# Mutating a nanobody at its interface with a Polaribacter protein

The target was the peptidase S9A N-terminal domain-containing protein of Polaribacter filamentus.

Target sequence: MGRKKIAISITSQDKEISEIIILDIPSKTRSSEVIKNCWPSGIGGIHWLPDNSGLIYTHIPEIDKNSKNYILNTASVIYKLGDSPKNSKTLFSKTNNPELDLKSKDFCIIYFWNQTDKYLIAKVGGIGFKDYYYAPVNSITNKKIQWKPLFKKNIK

Starting nanobody, numbered sequentially along the chain: QVQLVESGGGLVQAGGSLRLSCVVSGSISRFYVRGWYRQAPGKQRELVAAIDFGGITDYVDSVKGRFTISKDNAKKTVYLQMNSLKPEDTADYFCNLGSLGPFDEYVWGQGTQVTVSS

Folding the sequences together gives this model.
């Protein structure tokens, strides 16, 4: 099935928070939903599912920027086309993955290497060395993904 | 390509101050961590200060309260304000940017020398 929709990530120059707009190519219309508080596309973490049923992106919770609030508790989520972004399912976060001992300041990012990947890669970002995990792509339908370590600590 | 150019190093008396700048060619917004490292002769390179894209900072204990890292995304610049300098701060100082792409990309500058005389 050919691609009928594209996702457009919109970030003002040198801003660190973006929005995603979904455009329907045949009708030349955009979805009424705007996905807000997204990680900028330039650093990755925005991916179509292989079947084009939705997007994986990194959600940045709303933060009061006037109080020097930090970017905390980021989560990789799956947005299903046709749903509200507020209903997106969390795939990788400190809250959902307490067994991984993540910190609130850790960035929780999911990547694919390419379109044919059978595995999700979860990457913990932040200051210093951070861990990588993996899980099968089909595990996104589970209530909770069981993330497995990809690399040993202290790998150079 | 992203390139980093450090400036602001030099010779300073103990107790003095210097401000290092790291100017980025290209977009700085794709880098999740920005940092300063230093390397003294015969020693391993060590992290001095880091700031993530969310604004959280971290410092090596020996510089806490004396050094401040900051960023200015509009100027594509990362700063290190160094106050109350000590002879043990003498080193080459390097700017570093870390990207979160599917394969980590780390960008280093060429360094700027800081010499603190007693």
């Amino acid at each position: 099935m050919g691609r009928k929709k594209i996702a457009i990530s919109i970030t003002s120059q040198d801003k660190e928070i973006s929005e995603i707009i979904i455009l329907d190519i045949p009708s030349k219309t955009r979805s009424s939903e705007v996905i807000k508080n997204c990680w900028p596309s330039g650093i990755g973490g925005i991916h179509w599912l292989p079947d084009n049923s939705g997007l994986i992106y990194t959600h940045i919770p709303e933060i009061d920027k006037n109080s020097k609030n930090y970017i905390l508790n980021t989560a990789s989520v799956i947005y299903k086309l046709g749903d509200s972004p507020k209903n997106s399912k969390t795939l990788f976060s400190k809250t959902n993955n307490p067994e991984l001992d993540l910190k609130s300041k850790d960035f929780c990012i999911i990547y694919f290497w390419n379109q044919t990947d059978k595995y999700l890669i979860a990457k913990v970002g932040g200051i210093g060395f951070k861990d990588y995990y993996y899980a099968p792509v089909n595990s996104i339908t589970n209530k909770k993904i069981q993330w497995k370590p990809l690399f040993k600590k202290n790998i150079k | 390509q992203v390139q980093l150019v450090e400036s602001g190093g030099g010779l300073v008396q103990a107790g003095g101050s210097l401000r290092l700048s790291c100017v980025v060619s290209g977009s700085i917004s794709r880098f999740y961590v920005r940092g300063w490292y230093r390397q003294a002769p015969g020693k391993q390179r060590e992290l001095v200060a880091a700031i993530d894209f969310g604004g959280i900072t971290d410092y090596v204990d020996s510089v806490k309260g004396r050094f401040t890292i900051s960023k200015d995304n509009a100027k594509k610049t990362v700063y290190l304000q160094m106050n109350s300098l000590k002879p043990e701060d003498t080193a080459d100082y390097f700017c570093n940017l870390g990207s979160l792409g599917p394969f980590d990309e780390y960008v280093w500058g060429q360094g700027t020398q800081v010499t603190v005389s007693s």

Every structure and effect described here was predicted, and none was measured.

## The three binding loops

The first variant put proline in place of Ile56, a CDR2 residue that rested against target Tyr70 and Lys105. It was predicted to bind less avidly than the starting design, which remained the reference. No reliable pose emerged, but proline may have strained the loop.

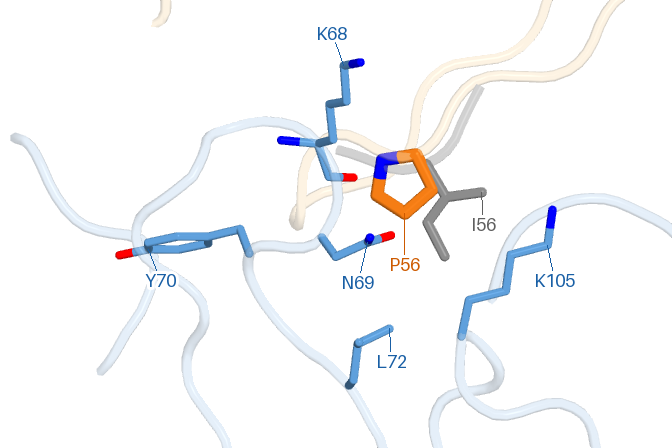
Proline (orange) in place of Ile56 (gray), with target residues including Tyr70 and Lys105 in blue. In every panel, a dashed line is a polar contact in that particular model; the text counts only contacts that most of the models share.

In CDR1, arginine in place of Tyr32, which touched target Gly126, likely made the nanobody a looser binder. The modelled complex was too uncertain to show why.

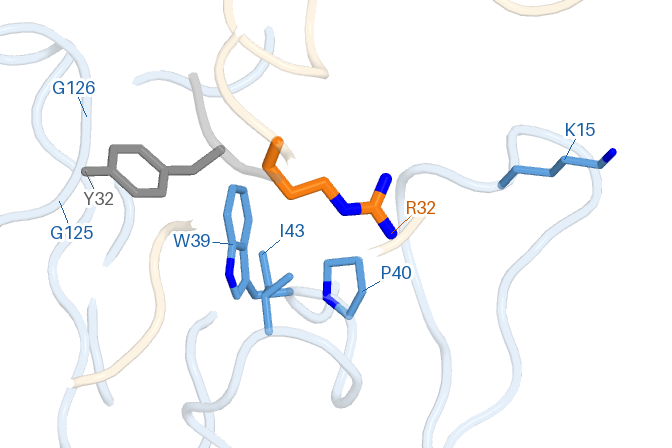
Arginine in place of Tyr32, with target Trp39, Ile43 and Gly126.

In CDR3, asparagine went in place of Asp104, the salt-bridge partner of target Lys123. This variant was expected to grip about as tightly as the reference and was not kept. Asn104 hydrogen-bonded to target Tyr132, and binder Gly54 gained a backbone hydrogen bond with target Tyr70, perhaps offsetting the lost charge pair.

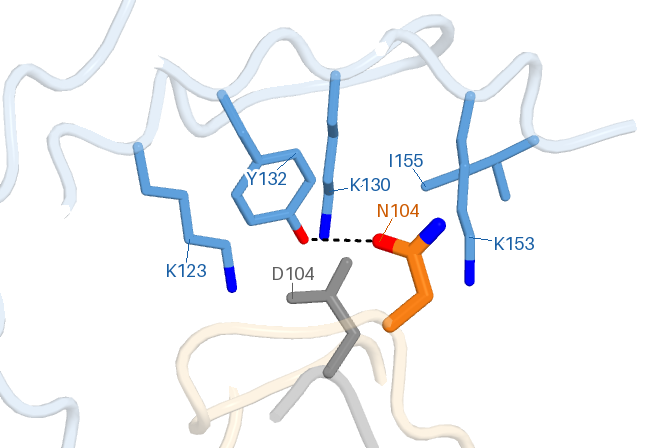
Asparagine in place of Asp104, with target Lys123, Lys130 and Tyr132.

Isoleucine in place of Pro102, which lay against target Tyr111, rendered the nanobody more potent in predicted binding, and this variant became the reference. Ile102 kept that contact, reached target Trp113 and hydrogen-bonded through its backbone to target Tyr132, while binder Tyr32 met target Ile43. A larger hydrophobic side chain and a freer backbone probably suited this aromatic patch.

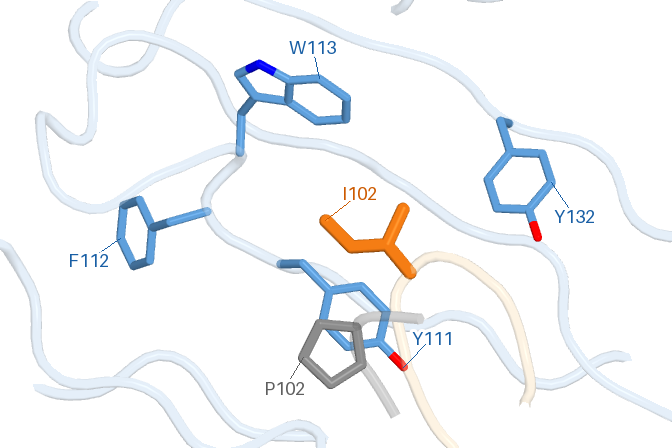
Isoleucine in place of Pro102, with target Tyr111, Trp113 and Tyr132.

Next came tyrosine in place of Ile56, which now touched target Asn69 and Lys105. Computed affinity increased, and the mutation joined the reference. Tyr56 lay against target Lys105 and Ile127, where its broad ring may have covered their nonpolar carbons better.

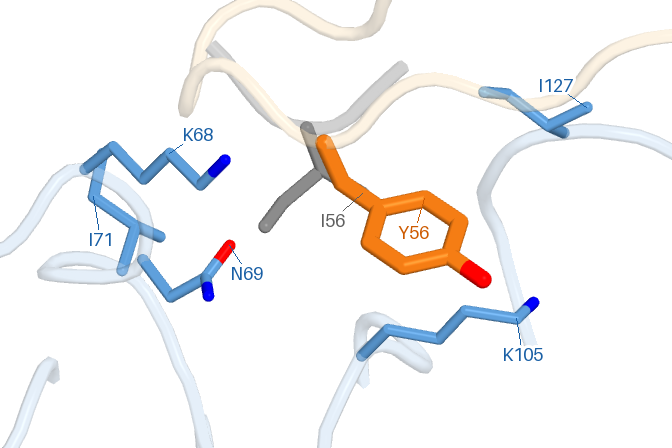
Tyrosine in place of Ile56, with target Asn69, Lys105 and Ile127.

One variant combined asparagine in place of Tyr32, valine in place of Leu100 and glycine in place of Asp104. Tyr32 and Leu100 had covered a target patch including Trp39, Ile43, Phe107 and Ile109, while Asp104 paired with target Lys123 and Lys130. The variant showed far poorer predicted binding. Asn32 retained only target Trp39, Val100 met target Lys123 and Gly125, and Gly104 had no stable partner. Lost hydrophobic cover and salt bridges were plausible causes, though no single mutation could be blamed.

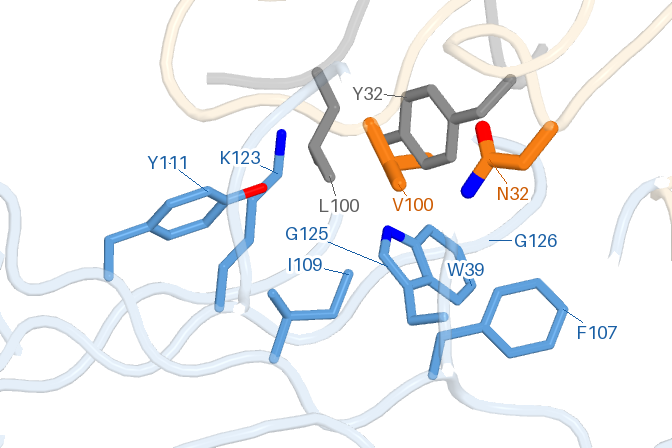
Valine in place of Leu100 and asparagine in place of Tyr32, with target Trp39, Phe107 and Ile109.

## Around target Phe107, Ile127 and the lysines

Methionine went in place of Asp52, a CDR2 residue touching target Phe107 and Ile127. The variant was likely to bind far less avidly than the reference. Met52 kept both contacts and added target Gly126, but binder Phe53, Asp58 and Leu100 lost their respective holds on target Phe107, Ile127 and Trp39. The longer side chain may have displaced its neighbours.

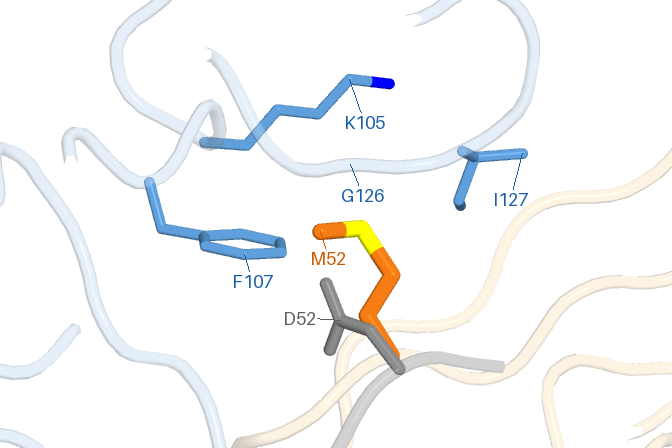
Methionine in place of Asp52, with target Phe107, Gly126 and Ile127.

Leucine in place of the same Asp52 likely made the nanobody a much looser binder. Leu52 touched the same two target residues, but binder Phe53 again lost target Phe107, and binder Asp58 traded target Ile127 for a salt bridge with target Lys105. Added hydrophobicity apparently could not repay the disturbance around Phe53.

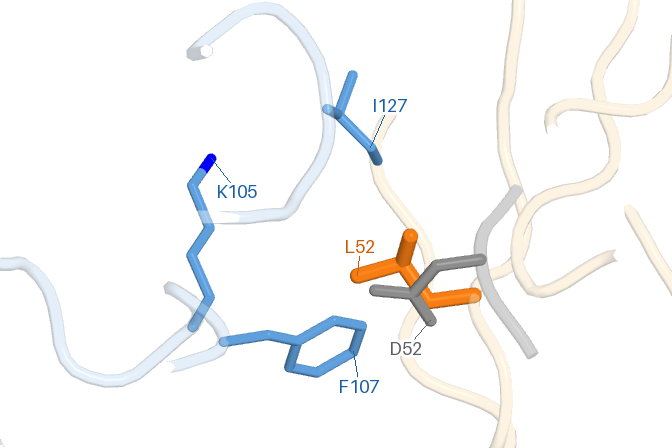
Leucine in place of Asp52, with target Lys105, Phe107 and Ile127.

With asparagine in place of Tyr56, whose ring spanned target Lys105 and Ile127, the nanobody was expected to grip more loosely than the reference. Asn56 reached only the lysine, and binder Tyr32 lost its hydrogen bond to target Gly126. A small polar side chain probably covered too little surface.

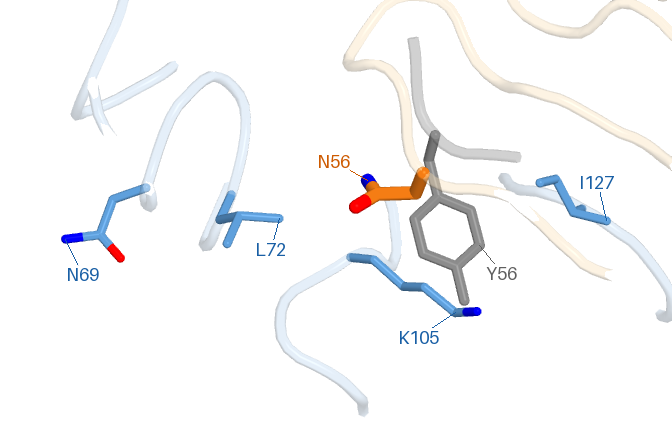
Asparagine in place of Tyr56, with target Lys105 and Ile127.

Serine in place of Asp104, which bridged target Lys123 and Lys130, rendered the nanobody less potent in modelled binding. Ser104 only hydrogen-bonded to Lys123, and binder Phe103 lost target Tyr132 and Phe151. Since neutral asparagine had been tolerated in the starting design, reach may have mattered alongside charge.

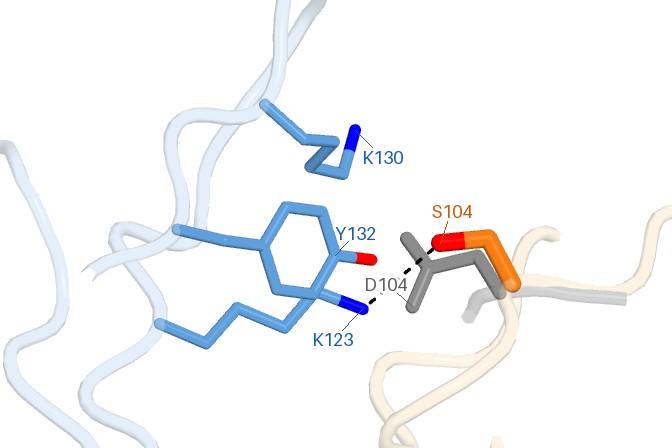
Serine in place of Asp104, with target Lys123, Lys130 and Tyr132.

## Around target Glu16 and Gly128

Another variant carried leucine in place of Asp52, leucine in place of Phe53 and glutamine in place of Gly98. Asp52 had touched target Phe107 and Ile127, Phe53 had spread over a target surface including Glu16, Trp39 and Phe107, and Gly98 had no lasting partner. Predicted affinity increased, and all three mutations entered the reference.

In a shifted pose, Leu52 touched target Ile127, Leu53 held target Glu16, Trp39 and Phe107, and Gln98 hydrogen-bonded to the backbone of target Gly128. Binder Arg34 also paired with target Glu16. Leu52 had fared badly alone, so its context evidently mattered. A smaller neighbour may have made room, or the new hydrogen bond may have supported the shift.

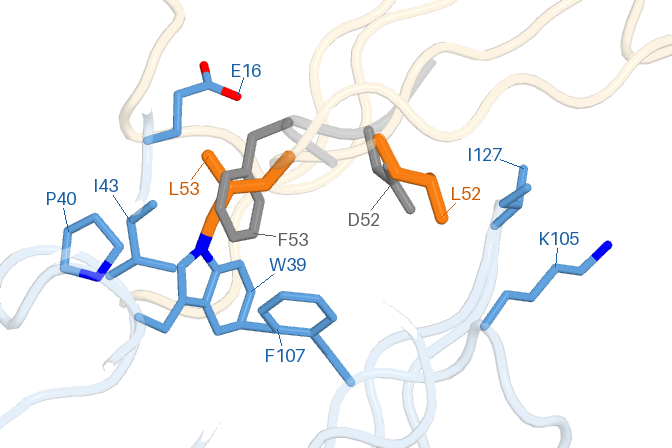
Leucines in place of Asp52 and Phe53, with target Glu16, Trp39, Phe107 and Ile127.

Tryptophan went in place of Gly54, whose backbone hydrogen-bonded to target Glu16 and Tyr70. The variant showed poorer computed binding. Trp54 lay against target Tyr70, Ile71 and Phe107, but those hydrogen bonds vanished and binder Leu53 lost target Trp39 and Phe107. The bulky ring seemed to compete with its neighbour.

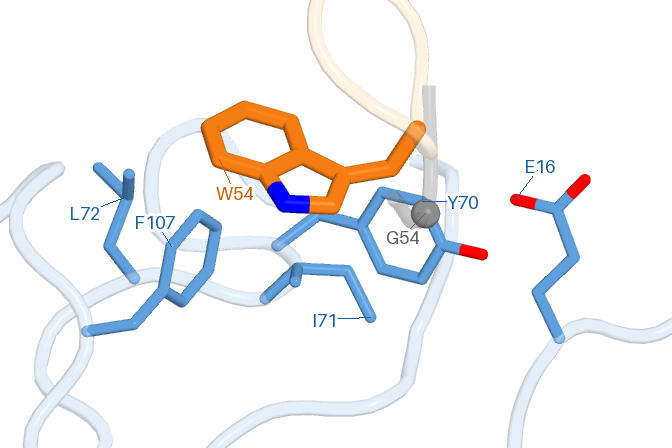
Tryptophan in place of Gly54, with target Glu16, Tyr70 and Phe107.

Leucine in place of Ser29, serine in place of Val33 and glycine in place of Leu53 were tried together. On the target, Ser29 had touched Glu16, Val33 had touched Ile127, and Leu53 had held Glu16, Trp39 and Phe107. The variant was predicted to bind far less avidly than the reference. The pose moved, leaving Leu29 without a steady partner, Ser33 grazing target Ile127 and Gly53 with only a backbone hydrogen bond to target Glu16. Lost hydrophobic contact probably contributed, though the mutations were not tested separately.

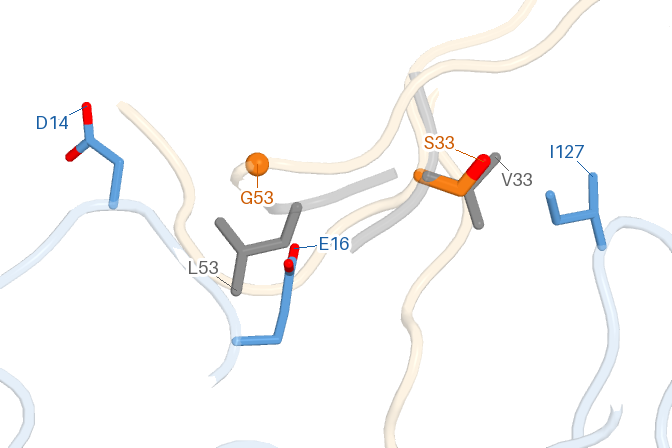
Glycine in place of Leu53 and serine in place of Val33, with target Glu16 and Ile127 and the old binder overlaid on the new pose.

## Along target Lys105 and the stretch from Gly126 to Lys130

Proline in place of Tyr56, now resting on target Leu72 and Lys105, likely made the nanobody a far looser binder. Pro56 touched target Ile71 instead, and binder Arg34 lost its salt bridge to target Glu16. Proline had now fared poorly here in two backgrounds, suggesting that its rigid backbone or short reach was unsuitable.

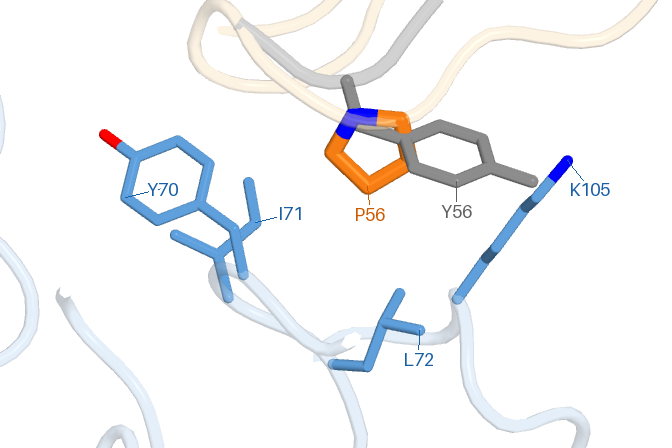
Proline in place of Tyr56, with target Ile71, Leu72 and Lys105.

A CDR3 variant combined arginine in place of Gln98, lysine in place of Gly101 and histidine in place of Tyr106. Gln98 had bonded to target Gly128, Gly101 had brushed target Ile43 and Tyr111, and Tyr106 had engaged target Gly128 and Lys153 through Ile155. The nanobody was expected to grip far more loosely than the reference. In an altered pose, Arg98 sat against target Lys130, Lys101 made a backbone hydrogen bond to target Lys123, and His106 made no persistent contact. Repulsion between like charges and loss of the tyrosine contacts may both have hurt.

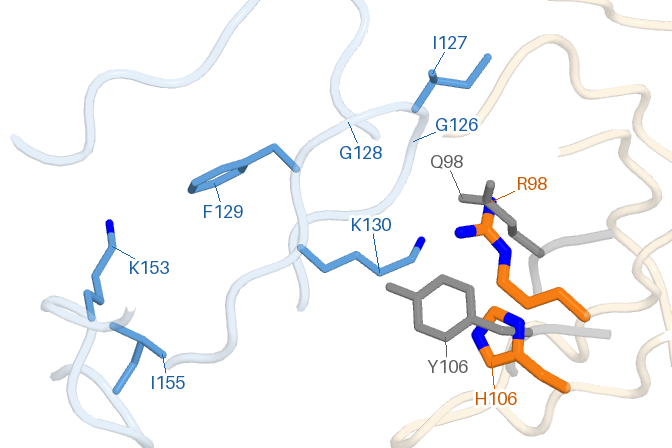
Arginine in place of Gln98 and histidine in place of Tyr106, with target Gly128, Lys130 and Ile155.

With threonine in place of Ala50, a CDR2 residue against target Ile127, computed affinity decreased sharply. Thr50 kept that contact, but the pose shifted and binder Tyr32 lost target Gly125 and Gly126. There was probably too little room for a branched, partly polar side chain.

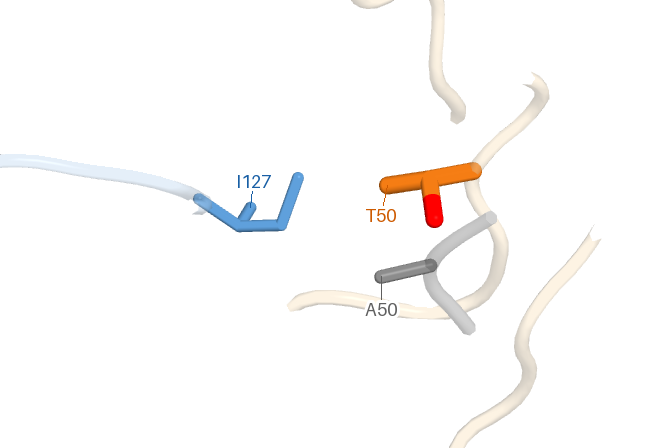
Threonine in place of Ala50, with target Ile127.

## The interface as a whole

The best design carried leucines in place of Asp52 and Phe53, tyrosine in place of Ile56, glutamine in place of Gly98 and isoleucine in place of Pro102. It was predicted to bind far better than the starting nanobody.

Final sequence: QVQLVESGGGLVQAGGSLRLSCVVSGSISRFYVRGWYRQAPGKQRELVAAILLGGYTDYVDSVKGRFTISKDNAKKTVYLQMNSLKPEDTADYFCNLQSLGIFDEYVWGQGTQVTVSS

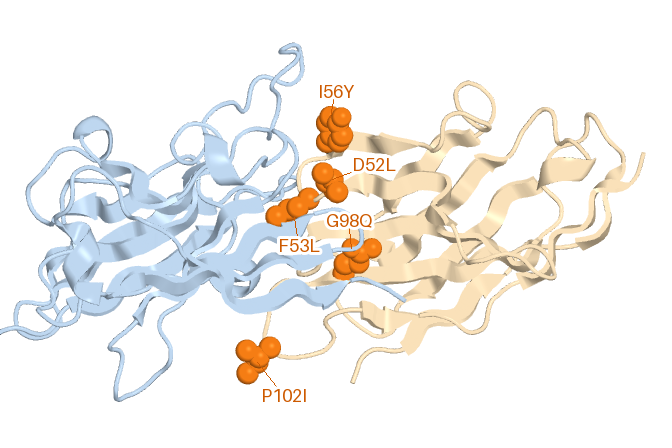
The final complex, with the target pale blue, the binder pale orange and the mutated side chains as orange spheres.

The predictions favored hydrophobic cover for target Trp39, Phe107 and Ile109, supplied by binder Tyr32, Leu53 and Leu100, and for target Ile127, supplied by binder Val33, Leu47, a small Ala50 and Leu52. Leu52 was favored only alongside Leu53 and Gln98. Tyrosine was preferred at binder position 56, glycine at 54 and isoleucine at 102, although the isoleucine's early contacts did not persist in the final pose. Binder Gln98 and Tyr106 hydrogen-bonded to the target backbone, while binder Arg34 paired with target Glu16, and binder Asp58 and Glu105 with target lysines.

The predictions disfavored proline or asparagine at binder position 56, arginine at 32, added bulk at 50 or 54, serine at 104 and a lone hydrophobic mutation at 52. They also weighed against combinations that stripped hydrophobic cover or brought positive charge beside target Lys130.